The binder covers a largely acidic surface of a secondary thiamine-phosphate synthase enzyme from Gammaproteobacteria, running from an aspartate-rich helix across neighboring loops that present a tryptophan. All structures and binding effects described here come from computation and, however reasonable they seem, have not been measured.

Target sequence: MKIYQTTLAFHTSNRGTFNITDDIDDVIAESDISIGLCHVFCQHTSASLIVTENADPTVRQDIEYWMKKNVIDGDRNFHHNYEGDDDMSGHIRTILTETSHTLPISNGELNLGTWQGLFLYEHRIGRFNRQVIVTIQGE

Starting binder sequence: HRRLTKKERRYARRRGLPLGAAALKEVRGRGPTDEDAPVFEEFAALMVAEVSATGLSVEVVHEQYRERLLDRLDRHEAELAAAR

A model of the two together, with the target as the first chain:
């Protein structure tokens, strides 16, 4: 049983979803672990991780539409507004999605369904640096 | 040209699957289903092998396989309907 851990850094250019599945598989390859579990943890309160359909980008467009409609940037009732209209909404969006996932590893790569991708969901507008801790345990 | 490494084959497969899904949407007006997955996986493997053998990009190889994929998906759908 081996454990491997590293931190990935992503530059996000704006609010949106960024497919990071291949970046995680590169970490799995570095670990030399072929079967086990991969835990991913987003070290932020305004960015998160989602596993969703990777085939049609309109799925993620509709997810963003729903988020924007239901979590209003700069809502007049928000008390936390010192860091921009997208800061409190970013926190709420992160609570509504996942900060972490545990994903299966088989044959030295993520064992996802054909249409599943792992995405970094940037909830803030503008450029940010986001860190994701990857922990792999297996054989 | 050189044969692809394991990492390069994984990247080609993951690039090729969305290309096939986009073609299905463009030409047939629908997205892929879970029932389509075996056909997509079969063609992904064929296209990755072709990329590895020829050194062509996955995009070029996809255009060579595009119509065959769509025809195979049509047959697969008919086979599933007949089995019900």
């Amino acid at each position: 049983m081996k454990i491997y851990q590293t931190t990935l850094a992503f530059h996000t250019s704006n609010r949106g979803t960024f497919n990071i599945t291949d970046d995680i598989d590169d970490v799995i390859a570095e670990s030399d672990i072929s079967i086990g579990l991969c835990h991913v943890f987003c070290q932020h309160t305004s960015a998160s991780l989602i596993v969703t359909e990777n085939a049609d980008p309109t799925v993620r467009q509709d997810i963003e539409y729903w988020m924007k409609k239901n979590v209003i940037d700069g809502d007049r009732n928000f008390h936390h507004n010192y860091e921009g209209d997208d800061d409190m909404s970013g926190h709420i969006r992160t609570i509504l999605t996942e900060t972490s996932h545990t994903l299966p590893i088989s044959n030295g790569e993520l064992n996802l369904g054909t249409w599943q991708g792992l995405f970094l969901y940037e909830h803030r507008i503008g450029r940010f640096n986001r860190q994701v801790i990857v922990t792999i345990q297996g054989e | 040209h050189r044969r692809l490494t394991k990492k390069e084959r994984r990247y080609a497969r993951r690039r090729g699957l969305p290309l096939g899904a986009a073609a299905l949407k463009e030409v047939r007006g629908r997205g892929p289903t879970d029932e389509d997955a075996p056909v997509f996986e079969e063609f992904a493997a064929l296209m990755v092998a072709e990329v590895s053998a020829t050194g062509l990009s996955v995009e070029v190889v996809h255009e060579q396989y595009r119509e065959r994929l769509l025809d195979r998906l049509d047959r697969h759908e008919a086979e599933l309907a007949a089995a019900r």

The starting binder has 84 residues. Its first helix faces the target's aspartates, while the following loop and second helix meet target Thr114 and Trp115. Mutations always refer to the binder, and each design is built on and compared with the current lead, initially the starting sequence.

The first design, p.Arg10Lys/p.Lys25Asn/p.Glu41Phe, is strongly disfavored by the calculation. In the lead, Arg10 forms salt bridges with target Asp25 and Asp26, Lys25 pairs with target Asp56, and Glu41 hydrogen-bonds to target Thr114. The variant has no reliable placement, so its contacts are unknown, but asparagine lacks lysine's charge and phenylalanine cannot keep that hydrogen bond.

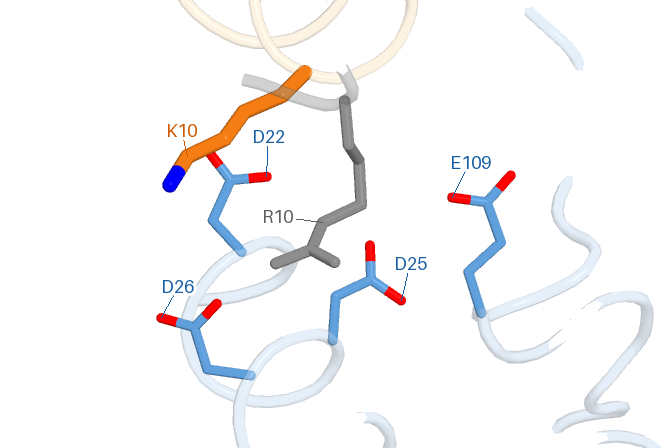
Close-up of p.Arg10Lys near target Asp22, Asp25, Asp26 and Glu109, with the old side chain gray, the new one orange and target residues blue. These views use one predicted model apiece and draw its polar contacts as dashes; the text counts only contacts that most of the models share.

With p.Arg10Asn/p.Arg14Lys/p.Pro32Phe, predicted affinity falls sharply. The lead's Arg14 bridges to target Asp22 and Asp25, and its Pro32 rests on target Trp115. No dependable complex emerges, perhaps because charge pairing weakens while a bulky ring replaces the compact proline.

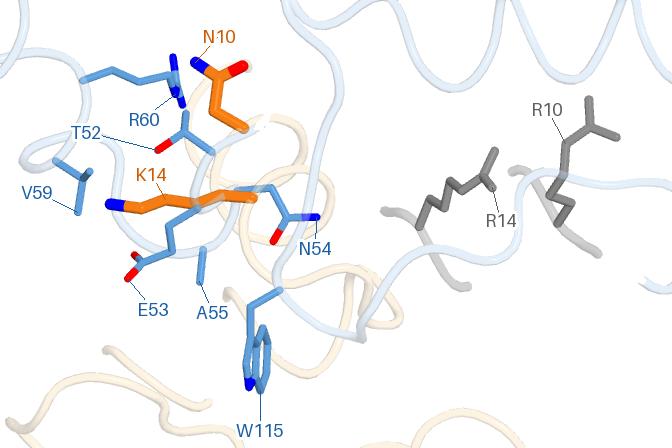
The p.Arg10Asn/p.Arg14Lys variant superposed on the lead's pose, with target residues including Asn54, Ala55 and Trp115.

A large predicted loss accompanies p.Tyr11Trp/p.Pro18Leu/p.Ala21Met. In the lead, Tyr11 lies against target Asp22 and hydrogen-bonds to Asp26, Pro18 grazes target Asn54, and Ala21 sits on target Ala55. All three side chains grow, so crowding is possible, but the variant's position is too uncertain to tell.

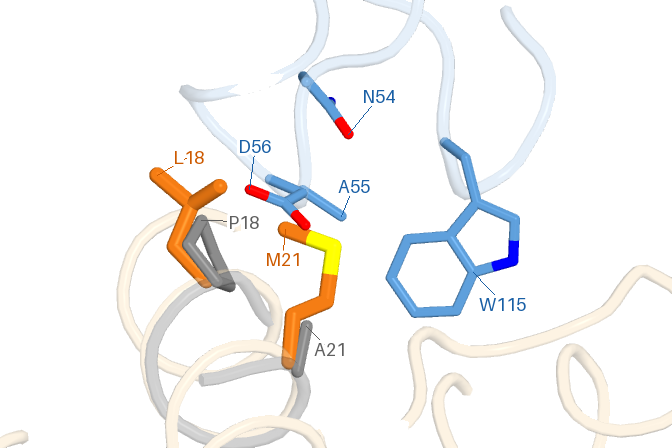
The p.Pro18Leu and p.Ala21Met sites, overlaid on the lead's pose beside target Asn54, Ala55, Asp56 and Trp115.

The p.Pro32Asp/p.Phe40Asn design is much less likely to bind, by the model. Both original residues lie against target Trp115, and the variant finds no convincing binding mode. Small polar groups are probably poor partners for the broad indole ring.

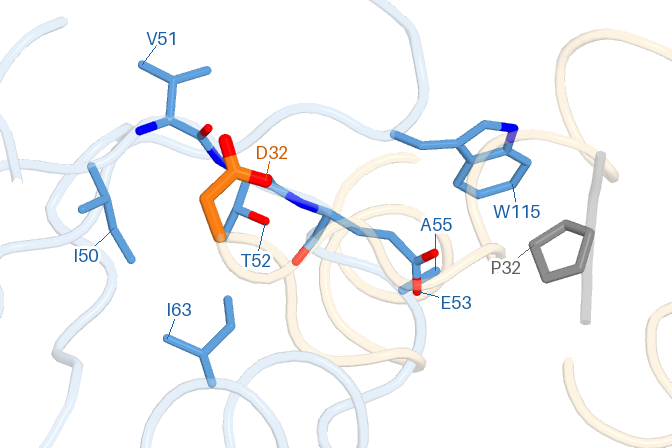
The p.Pro32Asp site, superposed on the lead's pose near target Glu53, Ala55 and Trp115.

The combination p.Ala21Met/p.Asp34Asn/p.Glu41Asp is predicted to be very harmful, and its contacts cannot be assigned. The lead's Asp34 only brushes target Trp115. Methionine may crowd the spot where Ala21 meets target Ala55, or the shorter Asp41 may fall short of target Thr114.

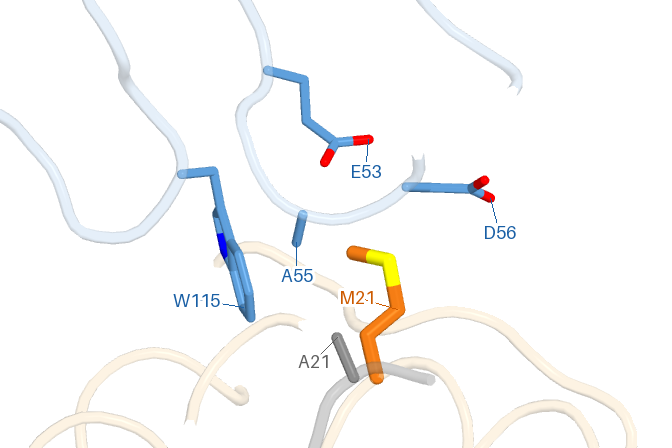
The p.Ala21Met site with target Glu53, Ala55, Asp56 and Trp115.

Predicted affinity falls for p.Ala21Thr/p.Lys25Tyr/p.Glu41Leu, though less steeply than in the preceding designs. The complex is again poorly defined. Tyrosine cannot form a salt bridge with target Asp56, nor can leucine's side chain hydrogen-bond to target Thr114, and either change could contribute.

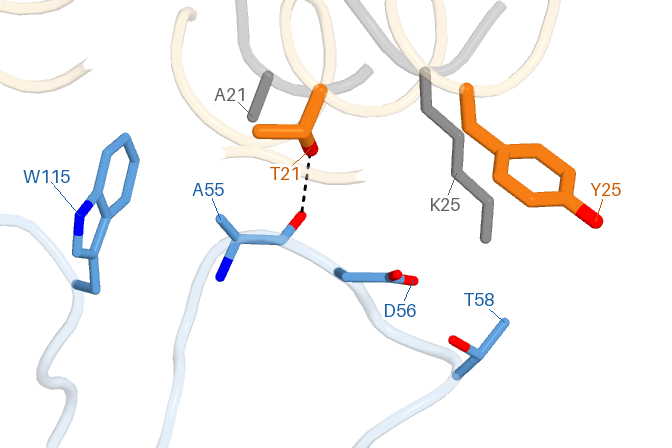
The p.Ala21Thr and p.Lys25Tyr sites with target Ala55, Asp56, Thr58 and Trp115.

The calculation heavily disfavors p.Lys25Val/p.Phe40Ile. Valine removes the charge facing target Asp56, and isoleucine replaces the flat ring against target Trp115. With no trustworthy placement, it can only be inferred that hydrophobicity alone may not suffice at these sites.

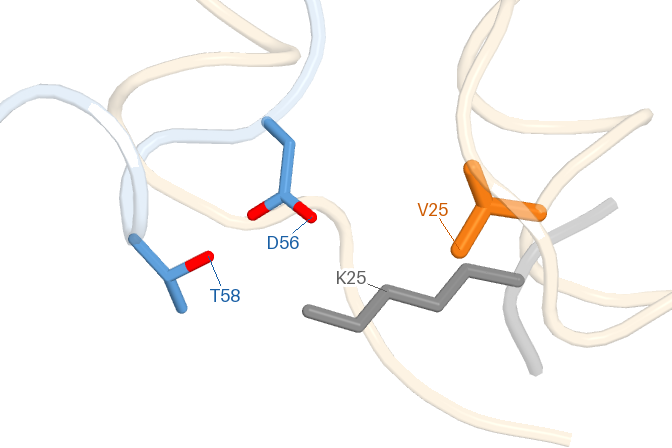
The p.Lys25Val site, overlaid on the lead's pose next to target Asp56 and Thr58.

For p.Arg10Ser/p.Arg14Gln/p.Pro32His, the result is a large predicted loss. Two arginines that paired with the target's acidic helix become neutral, and the proline on target Trp115 is replaced. Reduced charge complementarity is a plausible cause, although the variant's contacts are unresolved.

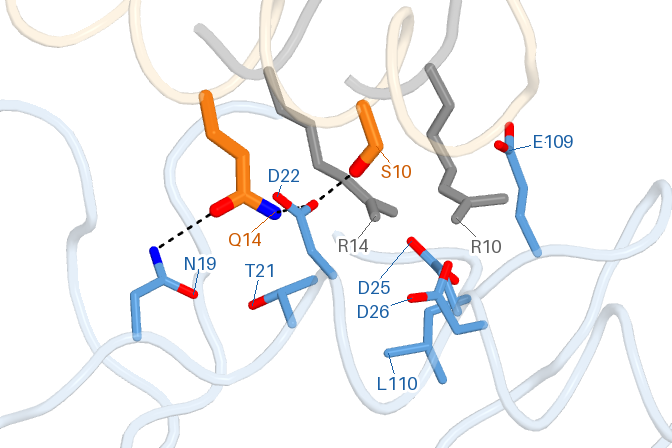
The p.Arg10Ser and p.Arg14Gln sites with target residues including Asp22, Asp25, Asp26 and Glu109.

The p.Tyr11Arg/p.Phe40His design is favored by the calculation and becomes the current lead. Where tyrosine offered a hydrogen bond to target Asp26, Arg11 forms salt bridges with both Asp22 and Asp26. His40 keeps a ring against target Trp115, which binder Ala21 now also contacts. The added charge pairing probably helps, but the two mutations are not separated.

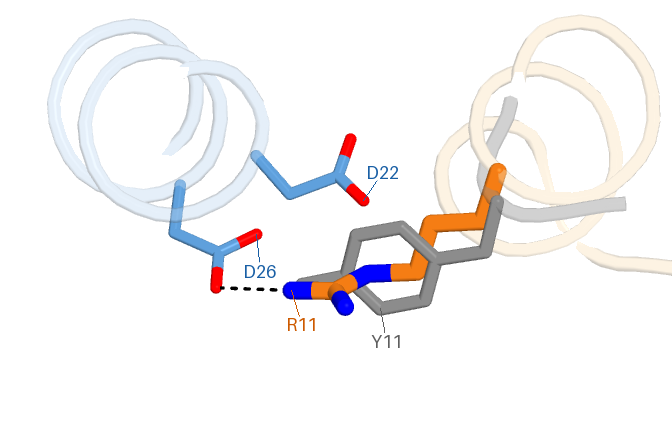
The p.Tyr11Arg site with target Asp22 and Asp26.

With p.Pro18Gln/p.Ala21Tyr/p.Pro32Trp, the binder is far less likely to bind, by the model. The lead's Pro18 skims target Asn54 and Ala55, while Ala21 and Pro32 both meet target Trp115. The variant cannot be placed with confidence, and there may be too little room for two large aromatics beside that tryptophan.

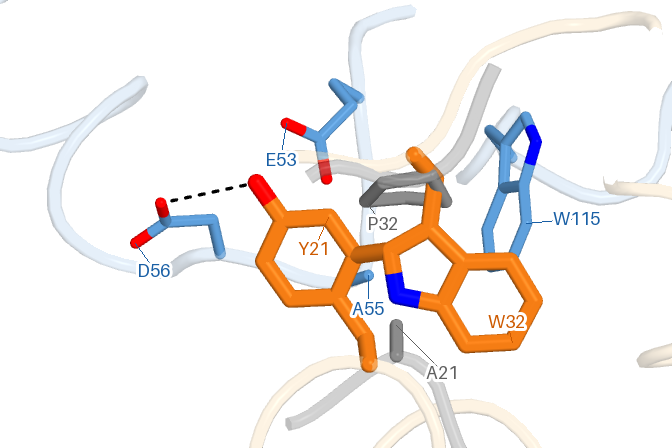
The p.Ala21Tyr and p.Pro32Trp sites with target Glu53, Ala55, Asp56 and Trp115.

Predicted affinity rises with p.Arg14His/p.Glu41Gln, and both mutations are carried forward. Arg14 had reached target Thr21, Asp22, Asp25 and the Leu110 backbone, whereas His14 lies against Asp22 and hydrogen-bonds to it. Gln41 retains the packing and hydrogen bond with target Thr114. These contacts do not explain the gain, though shedding a negative charge may suit an acidic target.

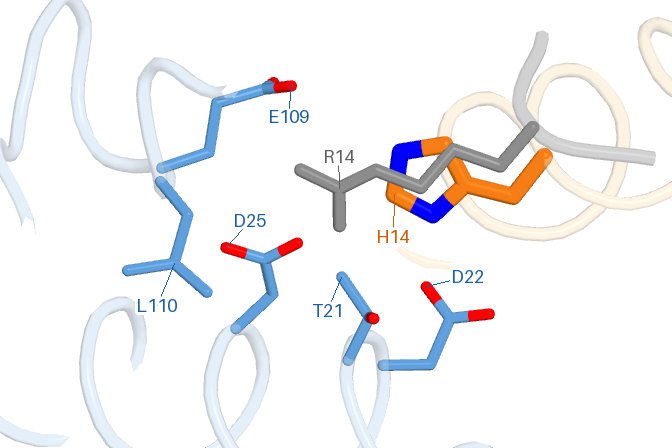
The p.Arg14His site with target Thr21, Asp22, Asp25, Glu109 and Leu110.

The pair p.Ala21Lys/p.Lys25Asn is predicted to be severely harmful and yields no well-defined complex. It places a long, charged chain where alanine met target Trp115 and removes the lysine paired with target Asp56. Net charge is unchanged, suggesting that the location of a charge, or the space it takes, matters.

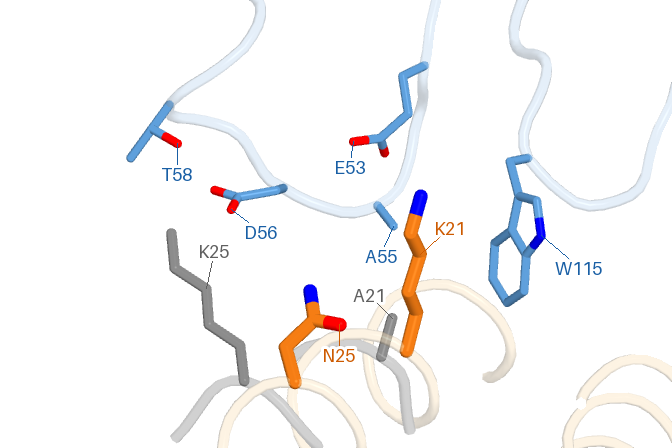
The p.Ala21Lys and p.Lys25Asn sites with target residues including Ala55, Asp56 and Trp115.

A predicted gain follows p.Gly16Leu/p.Pro18Leu/p.Val60Ala, which becomes the current lead. Leu18 rests on target Asn54, which proline only grazed, and binder Pro32 gains contact with target Ala55. Positions 16 and 60 make no lasting target contact before or after. Replacing glycine and proline might also steady the first helix. Leu18 appeared earlier in a disfavored combination, so any benefit may depend on the accompanying residues.

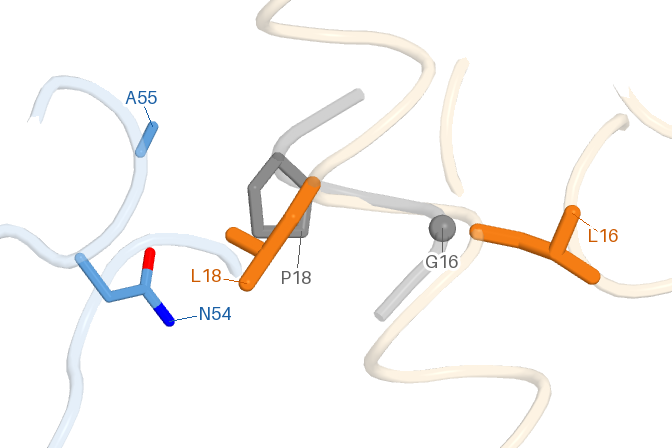
The p.Gly16Leu and p.Pro18Leu sites with target Asn54 and Ala55.

The p.Arg11Ser/p.Leu18Ile/p.Ala21Met design is strongly disfavored by the calculation. Ser11 gives up arginine's packing on target Asp22 and salt bridge with Asp26, and Ile18 meets target Ala55 instead of Asn54. Met21 spreads over target Ala55, Asp56 and Trp115, while binder Pro32 loses its contact with Ala55. Methionine's wider reach apparently does not offset these losses, and may contribute by displacing the proline.

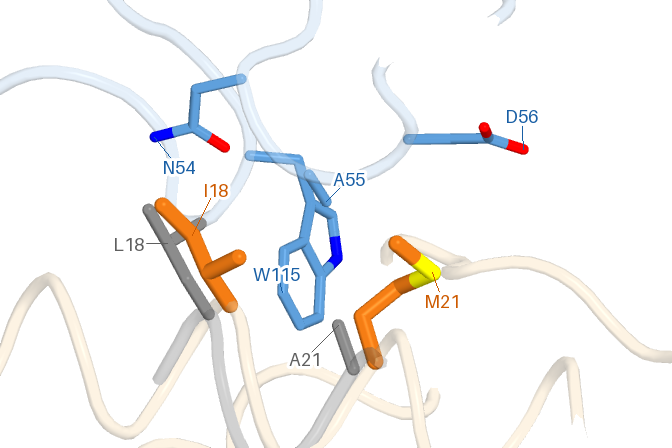
The p.Leu18Ile and p.Ala21Met sites with target Asn54, Ala55, Asp56 and Trp115.

Predicted affinity falls steeply for p.Leu17Trp/p.Thr33Trp. In the lead, Leu17 sits against target Thr114 and the Thr33 backbone hydrogen-bonds to target Trp115. No credible arrangement is found for the variant, possibly because the indoles obstruct this close approach.

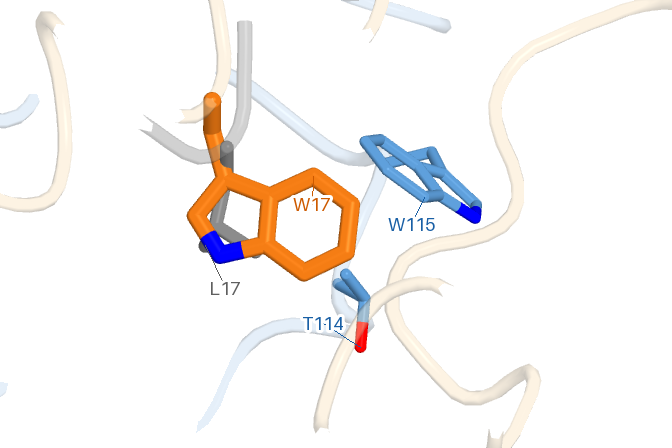
The p.Leu17Trp site, superposed on the lead's pose beside target Thr114 and Trp115.

The p.His40Phe/p.Ala49Asp design is predicted to be harmless but no improvement, so the lead is retained. Phe40 lies against target Trp115 as histidine did, position 49 has no stable target contact either way, and binder Gln41 loses its packing on target Thr114. Either ring seems acceptable at position 40, which points indirectly to Arg11 as the source of the earlier predicted gain.

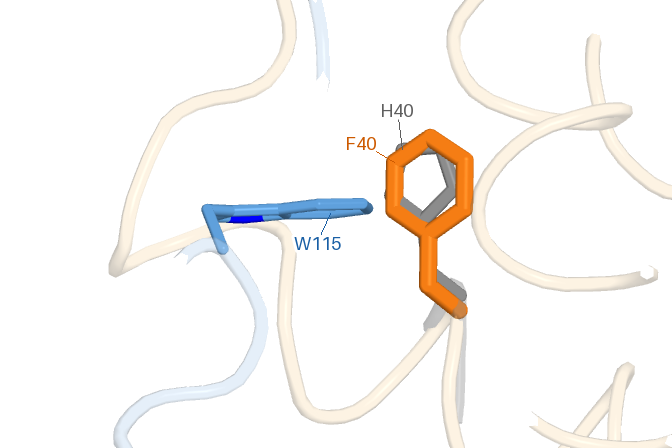
The p.His40Phe site with target Trp115.

The best design overall is p.Tyr11Arg/p.Arg14His/p.Gly16Leu/p.Pro18Leu/p.Phe40His/p.Glu41Gln/p.Val60Ala. It has a confidently modelled interface and a large predicted gain over the starting binder.

Final binder sequence: HRRLTKKERRRARHRLLLLGAAALKEVRGRGPTDEDAPVHQEFAALMVAEVSATGLSVEAVHEQYRERLLDRLDRHEAELAAAR

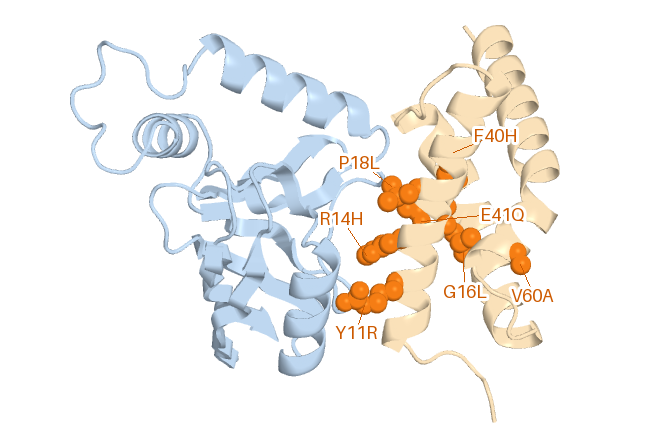
The whole final complex, with the target pale blue, the binder pale orange and side chains that differ from the start shown as orange spheres.

Against this target, the predictions favor positive side chains aimed at specific carboxylates. Binder Lys7, Arg10 and Arg11 engage the helix bearing target Asp22, Asp25 and Asp26, binder Arg13 pairs with target Glu109, and binder Lys25 with target Asp56. Position 14 need not be arginine, since a histidine hydrogen-bonded to target Asp22 serves in the best design.

Around target Trp115, the predictions favor the compact binder residues Ala21 and Pro32, a backbone hydrogen bond from Thr33, and a flat ring at position 40. Target Thr114 is met by binder Leu17, Ala37 and the hydrogen-bonding Gln41, and target Asn54 by binder Leu18.

The changes to avoid appear to be replacing binder Arg10, Lys25 or Pro32, enlarging Ala21, adding tryptophans at 17 and 33, removing the ring at 40, and placing a shorter or nonpolar side chain at 41. Every design containing one of these is predicted to bind less well, but each carries several mutations, so the individual effects remain inferences.